Client: A lone tryptophan lies on one strand of my target, an IPExxxVDY family protein from Pasteurellaceae, at a site rich in aromatic and acidic side chains. The binder is a nanobody, numbered sequentially rather than by an antibody scheme.

Target: MKKFVGDINIFLNALGEKQGSNLILKAISIVATDFEVEYFECDNIQHTYFHFFKRGVDFVFSKNNDSEFLESIFFYVNKYNNEYYEYPFLEQLFLELDNKFTQNDLIVKFGKPEAYSDNWIRYSINNKYVHFEFNELKELSQITLFIK

Starting nanobody: QVQLVESGGGPVEAGGSLRLSCAASGRVPRTYIMAWFRQAPGKEREFLSVLKWRTGETSIADSVKGRFTMSRDPAKITVYLQMNGLKPEDTAVYYCAALWFFPPGDYSDESIYKDWGQGTQVTVSS

Backbone model:
């Protein structure tokens, strides 16, 4: 797998960091200057969402004891989303793709994925993952970054 | 914490239609994903469809594409499975399943879903 180039590396570096860290603040600054905060407890697990509705982004933190760690980042690209606008900086996210995001484009540029199916393709870098999801028309609909 | 309740199953003649409902209790996170599965007698559970709650985006298994559609009612935390052109082989218990955090992967993998309903029986006679 070839190295990613673009803003993607700033977001990958923020994964696993504690809320309020400089790495997370840097990632937030790429997206927007403001966001809405939502708290959830589901199945006795506490989560904090930073919703960037006008930028098509969610940051999801999981609370472990007294600390919250950035577990995942969602980039929404689908044009039919009623709640979120599309992420507007997709070209800067992956500079070498020149805004070409088919499964074949990804394989040509980055090589063999860590895993794939008919409607998604995933790459791994250490314990971090970059997951590309496609709609029924094979158009990119979502990118999810997460840490295991 | 979140409970899923299916309804709308029952007997139906071949060629007929049914609409299944799955109501979720409580507050759901925006990353909530809801899916339909079914299990026919003596067979493994089969993925049918998935809906991302936040966006309304759906995906349908090839085996039922063109006959089944999935939708939601955003005013109620409820998803629907519209089943048309029913055949005797559609006879099964139909299950609603959900995931409050979607770890990217195969939606058809039943092991990723955290919440499951009790199931509703659909029986298609000829």
């Amino acid at each position: 797998m070839k190295k990613f180039v673009g803003d993607i590396n700033i977001f990958l570096n923020a994964l696993g960091e504690k809320q309020g860290s400089n790495l997370i603040l840097k990632a937030i600054s790429i997206v927007a200057t403001d966001f809405e905060v939502e708290y959830f407890e589901c199945d006795n697990i506490q989560h904090t969402y930073f919703h960037f509705f006008k930028r098509g982004v969610d940051f999801v933190f999981s609370k472990n004891n007294d600390s919250e760690f950035l577990e995942s980042i969602f980039f929404y690209v689908n044009k039919y989303n009623n709640e979120y606008y599309e992420y507007p900086f997709l070209e800067q996210l992956f500079l070498e793709l020149d805004n070409k995001f088919t499964q074949n484009d990804l394989i040509v540029k980055f090589g063999k994925p860590e895993a794939y199916s008919d409607n998604w393709i995933r790459y791994s870098i250490n314990n971090k993952y970059v997951h590309f999801e496609f709609n029924e028309l094979k158009e990119l609909s979502q990118i999810t970054l997460f840490i295991k | 914490q979140v409970q899923l309740v299916e309804s709308g199953g029952g007997p139906v003649e071949a060629g007929g239609s049914l609409r299944l409902s799955c109501a979720a209790s409580g507050r759901v996170p925006r990353t909530y994903i809801m899916a339909w599965f079914r299990q026919a007698p003596g067979k493994e559970r089969e993925f049918l469809s998935v809906l991302k709650w936040r966006t309304g985006e759906t995906s349908i298994a090839d085996s039922v594409k063109g006959r089944f559609t999935m939708s939601r009612d955003p005013a109620k935390i409820t998803v629907y499975l519209q089943m048309n052109g029913l055949k005797p082989e559609d006879t099964a218990v139909y299950y609603c399943a959900a995931l409050w955090f979607f770890p990217p992967g195969d939606y058809s993998d039943e092991s990723i879903y955290k919440d499951w309903g009790q199931g509703t029986q659909v029986t298609v006679s000829s």

How does it sit?

Consultant: All the structures and binding effects here come from calculation, not experiment. In CDR1, the binder's R27 and R30 pair with the target's E38, while P29 rests against target F40 and Y49. CDR2 reaches target Y76, Y84 and E133, and CDR3 extends to target F146 and that tryptophan, W120.

Client: What does D106N in CDR3 do?

Consultant: It is predicted to be deleterious. The aspartate only grazes the target's S117 and W120, yet with asparagine the model finds no reliable pose. The charge may matter, but such light contacts leave the cause unclear. The starting nanobody remains the working design.

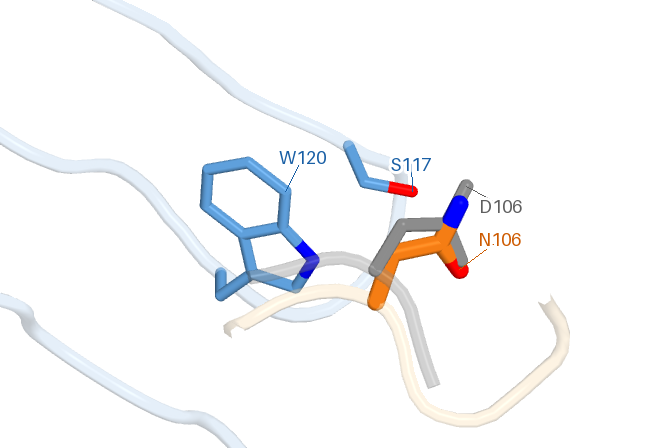
D106N near target S117 and W120, with the old side chain gray, the new one orange and target residues blue. Throughout, dashed lines are the polar contacts of just the one model drawn; only those that persist from model to model count as bonds in the text.

Client: And K52R/F101G, in CDR2 and CDR3?

Consultant: That design is less likely to bind, by the model, so we drop it. K52 forms a salt bridge with target E133 and a hydrogen bond to Q142, while F101 leans on target E71. After the change, no placement is dependable. Arginine alters the reach of the charge and glycine removes a ring, and either could be responsible.

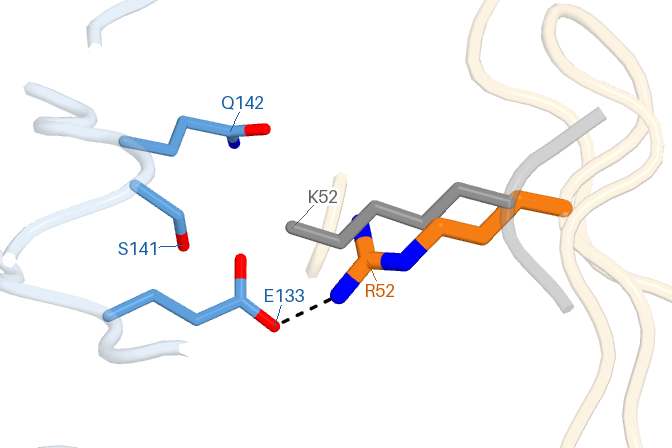
K52R beside target E133, S141 and Q142.

Client: What about F102Y in CDR3?

Consultant: This substitution is predicted to be beneficial and enters the working design. Phenylalanine brushes target F74 and E133, whereas tyrosine holds no consistent contact. Its neighbors gain packing, however: F101 with target V60, P103 with F146, and Y107 with E133. The added hydroxyl may help indirectly, by changing how the loop settles.

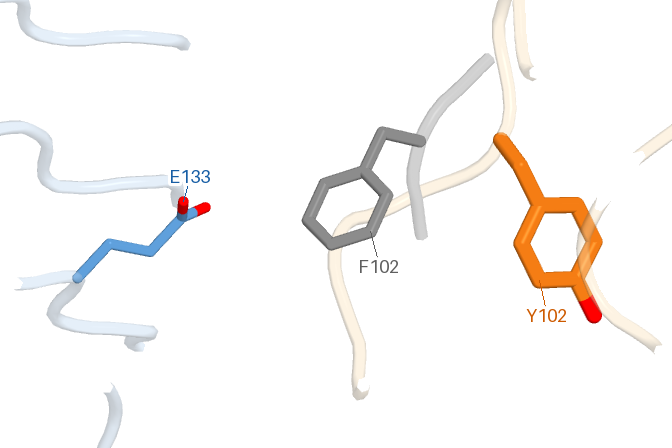
F102Y with target E133.

Client: How does R54Q in CDR2 fare?

Consultant: By the model, it makes the nanobody more likely to bind, and we keep it. Arginine and glutamine both lie against the target's Y76 and Y84. That packing evidently needs no positive charge, but the unchanged contacts don't explain the gain.

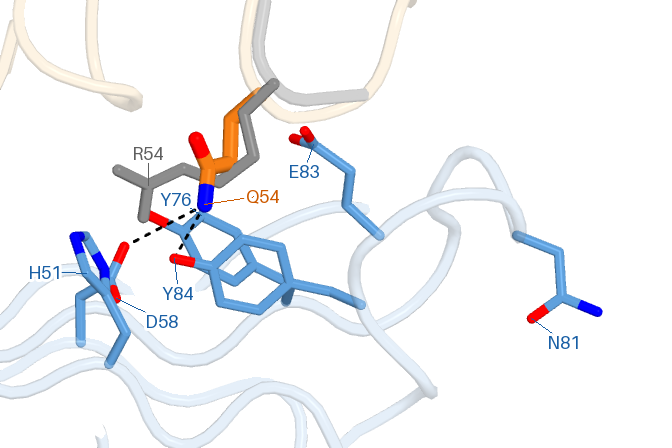
R54Q among target residues including D58, Y76 and Y84.

Client: Suppose CDR3 takes G105L?

Consultant: The predicted effect is deleterious, so glycine stays. Its backbone hydrogen-bonds to target W120. Leucine loses that bond and merely skims W120, R122, H131, F146 and K148. A bulky side chain here may keep the loop from seating well.

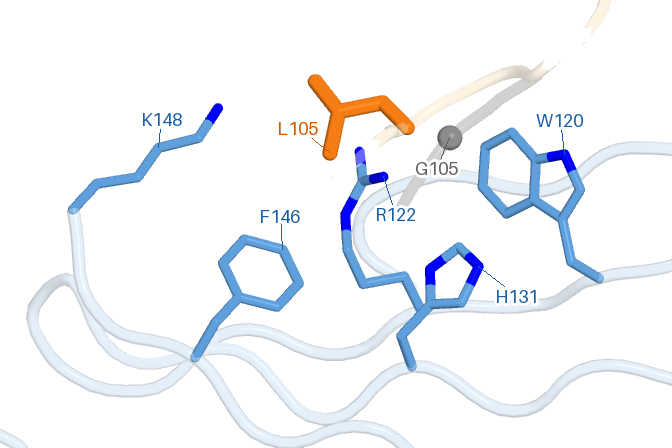
G105L with target W120, R122, H131, F146 and K148.

Client: What happens with K52R/Q54R, both in CDR2?

Consultant: The design is far less likely to bind, by the model, and is set aside. K52's salt bridge to target E133 and Q54's packing against Y76 and Y84 give way to an uncertain pose. Both designs containing K52R lose a reliable pose, and arginine at 54 is compatible with one in the starting nanobody. That casts suspicion on K52R, although it never appears alone.

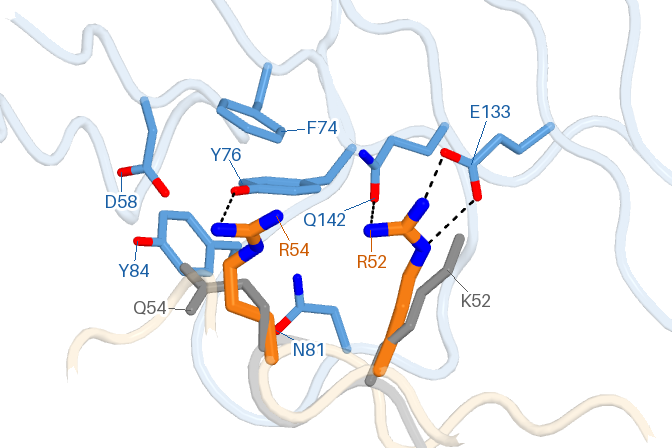
Q54R and K52R with target residues including Y76, Y84, E133 and Q142.

Client: And G56I/Y107D, in CDR2 and CDR3?

Consultant: Together they are predicted to be deleterious, and neither is kept. G56 hardly reaches target Y80, while isoleucine settles against N82, and the binder's T55 picks up N78. But aspartate loses Y107's hydrogen bond and packing with target E133, and the binder's W100 leaves F40. Placing an acid near a glutamate is a plausible cost, though the two effects can't be separated.

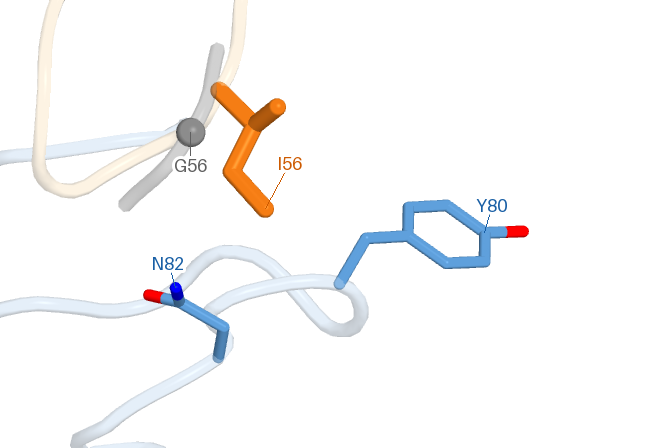
G56I near target Y80 and N82.

Client: What of T58K in CDR2?

Consultant: It is predicted to be neutral, so threonine stays. Either residue makes only glancing contact with target E136, although the binder's S59 gains packing there. A nearby acid apparently offers little when the lysine forms no salt bridge.

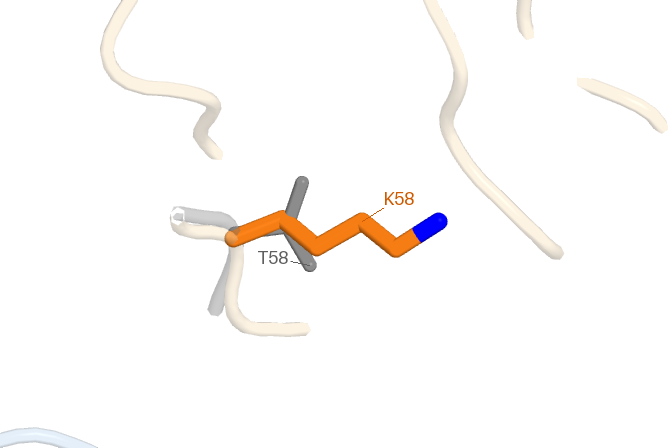
T58K, with no target residue close enough to be drawn.

Client: And T55V, in the same loop?

Consultant: By the model, the design is about as likely to bind as before. Threonine lightly touches target Y76, N78 and Y80. Valine, with a methyl replacing the hydroxyl, rests against Y76, but that brings no clear benefit. The working design is unchanged.

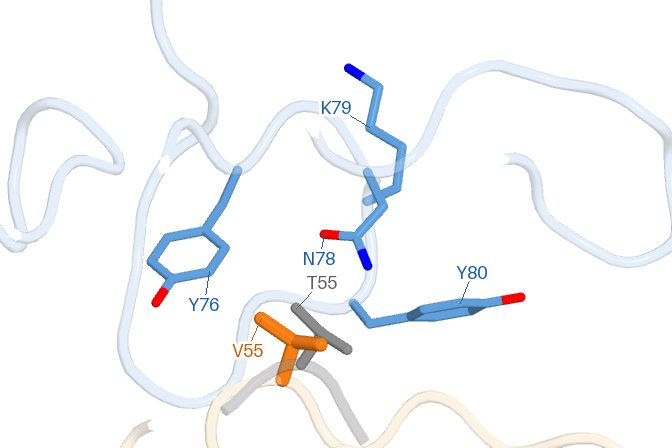
T55V with target Y76, N78, K79 and Y80.

Client: What does P29D do in CDR1?

Consultant: It is predicted to be strongly deleterious, and we discard it. Proline fits against the target's F40 and Y49, while aspartate leaves the nanobody without a trustworthy pose. Proline offers those rings a compact nonpolar surface and also restrains the backbone, and losing either could matter.

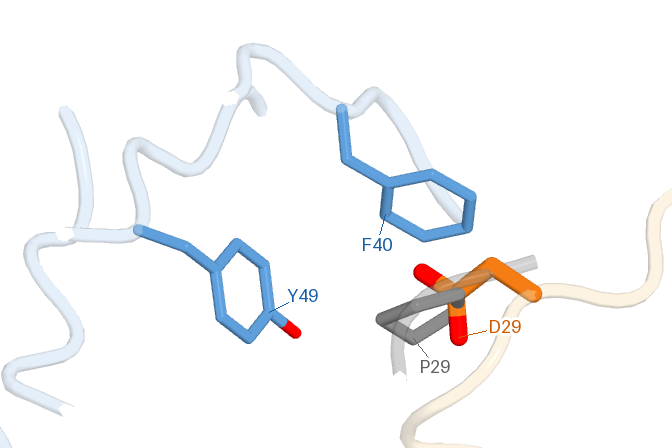
P29D beside target F40 and Y49.

Client: How about P29L?

Consultant: This design is also far less likely to bind, by the model, with no convincing placement to replace proline's fit against target F40 and Y49. Since leucine is nonpolar too, I infer that proline's shape or rigidity counts. We retain P29.

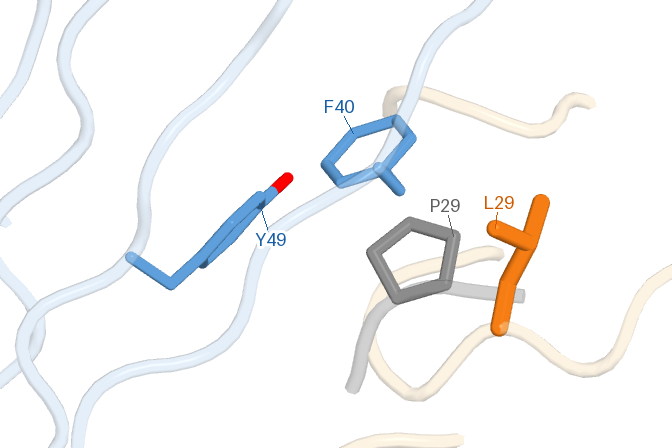
P29L beside target F40 and Y49.

Client: What comes of T55N/P104L, in CDR2 and CDR3?

Consultant: The pair is predicted to be strongly beneficial, and both join the working design. Position 55 stays peripheral, with asparagine brushing target N78 and N81. P104 lies against target H131 and F146; leucine keeps F146 and makes a backbone hydrogen bond to R122. The binder's D106 gains a hydrogen bond to target S117, while its E57 loses one to S141. Releasing proline's constraint may let CDR3 fit better, but neither substitution can take the credit alone.

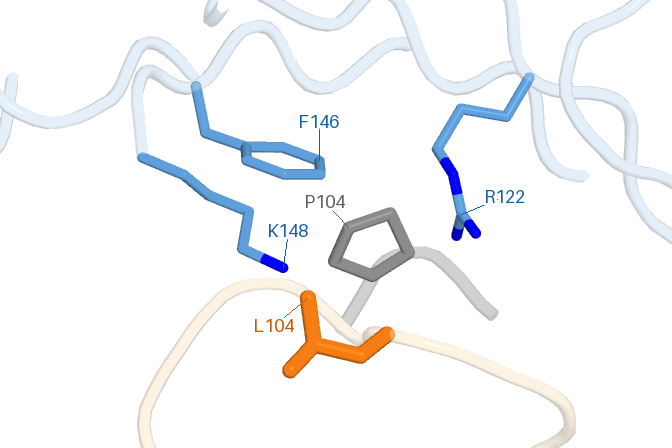
P104L with target R122, F146 and K148, with the old binder laid onto the new pose.

Client: And P29R/Y102I, in CDR1 and CDR3?

Consultant: The prediction is strongly deleterious, so both are dropped. In the working design, Y102 now hydrogen-bonds to target E71 and nestles against E71, S72, T144 and F146, while P29 meets F40 and Y49. The substituted design has no reliable pose. Isoleucine lacks tyrosine's ring and hydroxyl, but the other P29 replacements suggest that losing proline could be enough.

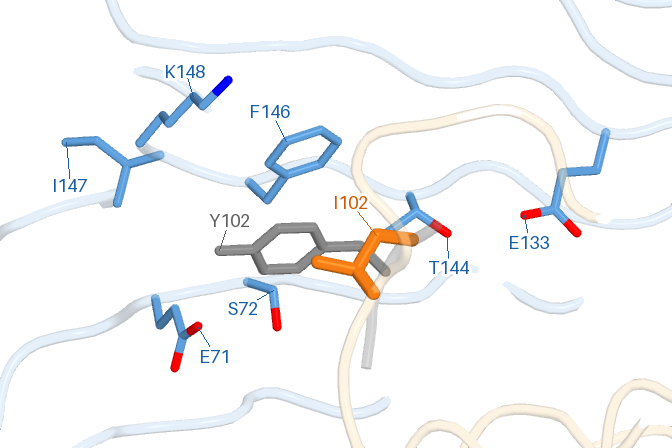
Y102I among target residues including E71, S72, T144 and F146.

Client: What does Q54R do on this background?

Consultant: It makes the design more likely to bind, by the model, and is carried forward. Both residues lie against target Y76 and Y84. Glutamine's backbone hydrogen bond to N81 gives way to a hydrogen bond between arginine and N78. Since the opposite swap is favored before T55N/P104L, the preference seems to depend on the surrounding residues.

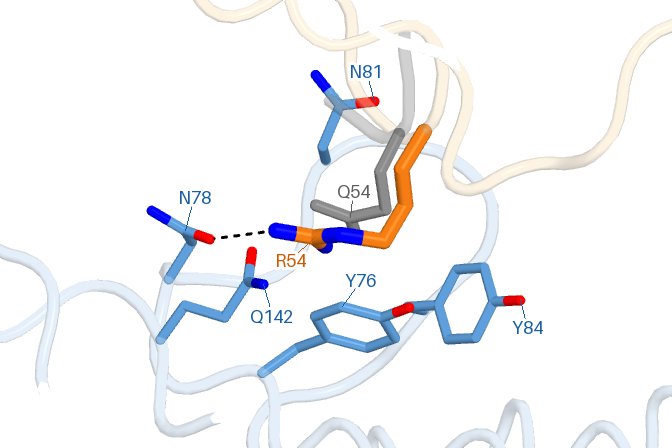
Q54R with target residues including Y76, N78, N81 and Y84.

Client: And Y107H in CDR3?

Consultant: Histidine is predicted to be deleterious, and tyrosine stays. Y107 both hydrogen-bonds to and lies against target E133, which the shorter histidine scarcely reaches. The binder's Y102 also loses target F146. New contacts, from binder Q1 to target D43 and from N55 and E57 to target Y80, apparently don't compensate. As with Y107D, tyrosine's reach may be what is missing.

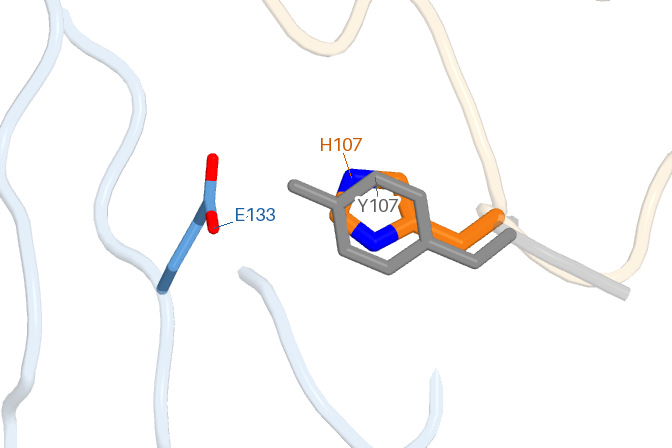
Y107H beside target E133.

Client: What about R30Y in CDR1?

Consultant: By the model, that design is less likely to bind, so we keep arginine. R30 forms salt bridges with target E38 and E83 and lies along F53, E83 and Y84. Tyrosine preserves that packing and adds H51, and the binder's N55 gains target Y80, but both salt bridges disappear. The positive charge seems worth more than the added surface.

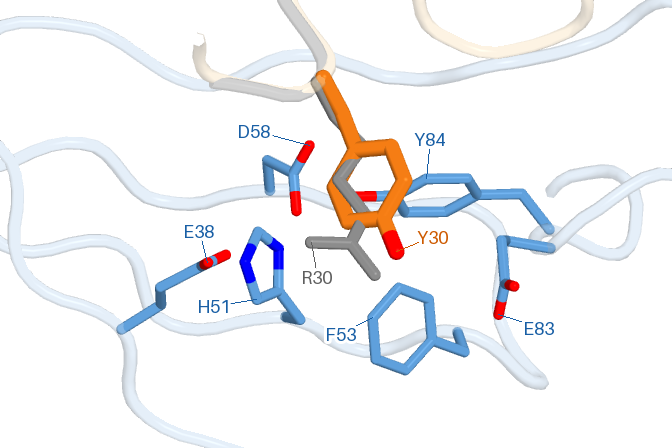
R30Y with target residues including E38, H51, F53, E83 and Y84.

Client: And G105I in CDR3?

Consultant: It is predicted to be strongly deleterious and is not kept. Glycine now only grazes target W120, while isoleucine adds a backbone hydrogen bond to it and presses against W120 and R122. The binder's Q1, F101 and P103 also gain contacts. However, its Y102 loses target T144 and F146, and L104 loses F146. As with leucine, bulk here seems to disturb the loop's seating.

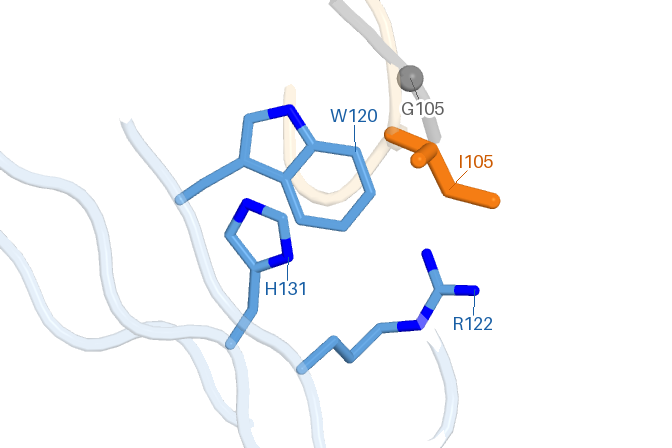
G105I with target W120, R122 and H131.

Client: Which design comes out best overall?

Consultant: The one carrying T55N/F102Y/P104L, with position 54 back at arginine. By the model, it is far more likely to bind than the starting nanobody, and its interface is confidently predicted.

Final nanobody: QVQLVESGGGPVEAGGSLRLSCAASGRVPRTYIMAWFRQAPGKEREFLSVLKWRNGETSIADSVKGRFTMSRDPAKITVYLQMNGLKPEDTAVYYCAALWFYPLGDYSDESIYKDWGQGTQVTVSS

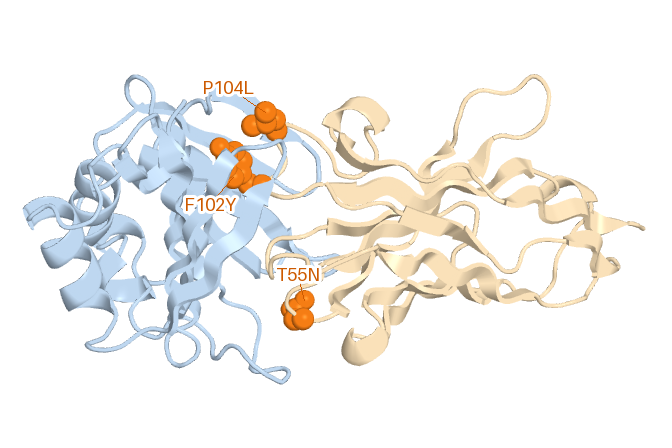
The whole final complex, with the target pale blue, the binder pale orange and the side chains that differ from the start as orange spheres.

Client: So what does this target want from a binder?

Consultant: In CDR1, the predictions favor positive charge at R27 and R30, facing the target's E38 and, for R30, E83, with proline at 29 against target F40 and Y49. In CDR2, they favor keeping K52 paired with target E133, and a long polar side chain at 54 along target Y76 and Y84, arginine in the final setting. Positions 55 and 58 look more tolerant.

In CDR3, the binder's W100 and F101 cover the area around target C42. The predictions favor tyrosine at 102 for target E71 and F146, leucine at 104 against F146 when accompanied by N55, aspartate at 106 for target S117 and W120, and tyrosine at 107 for target E133.

They argue against replacing P29, removing the charge at 30 or 106, shortening 107, adding bulk at G105 and, less certainly, putting arginine at 52. Extra contacts at one position are not enough when the rest of the loop loses its fit.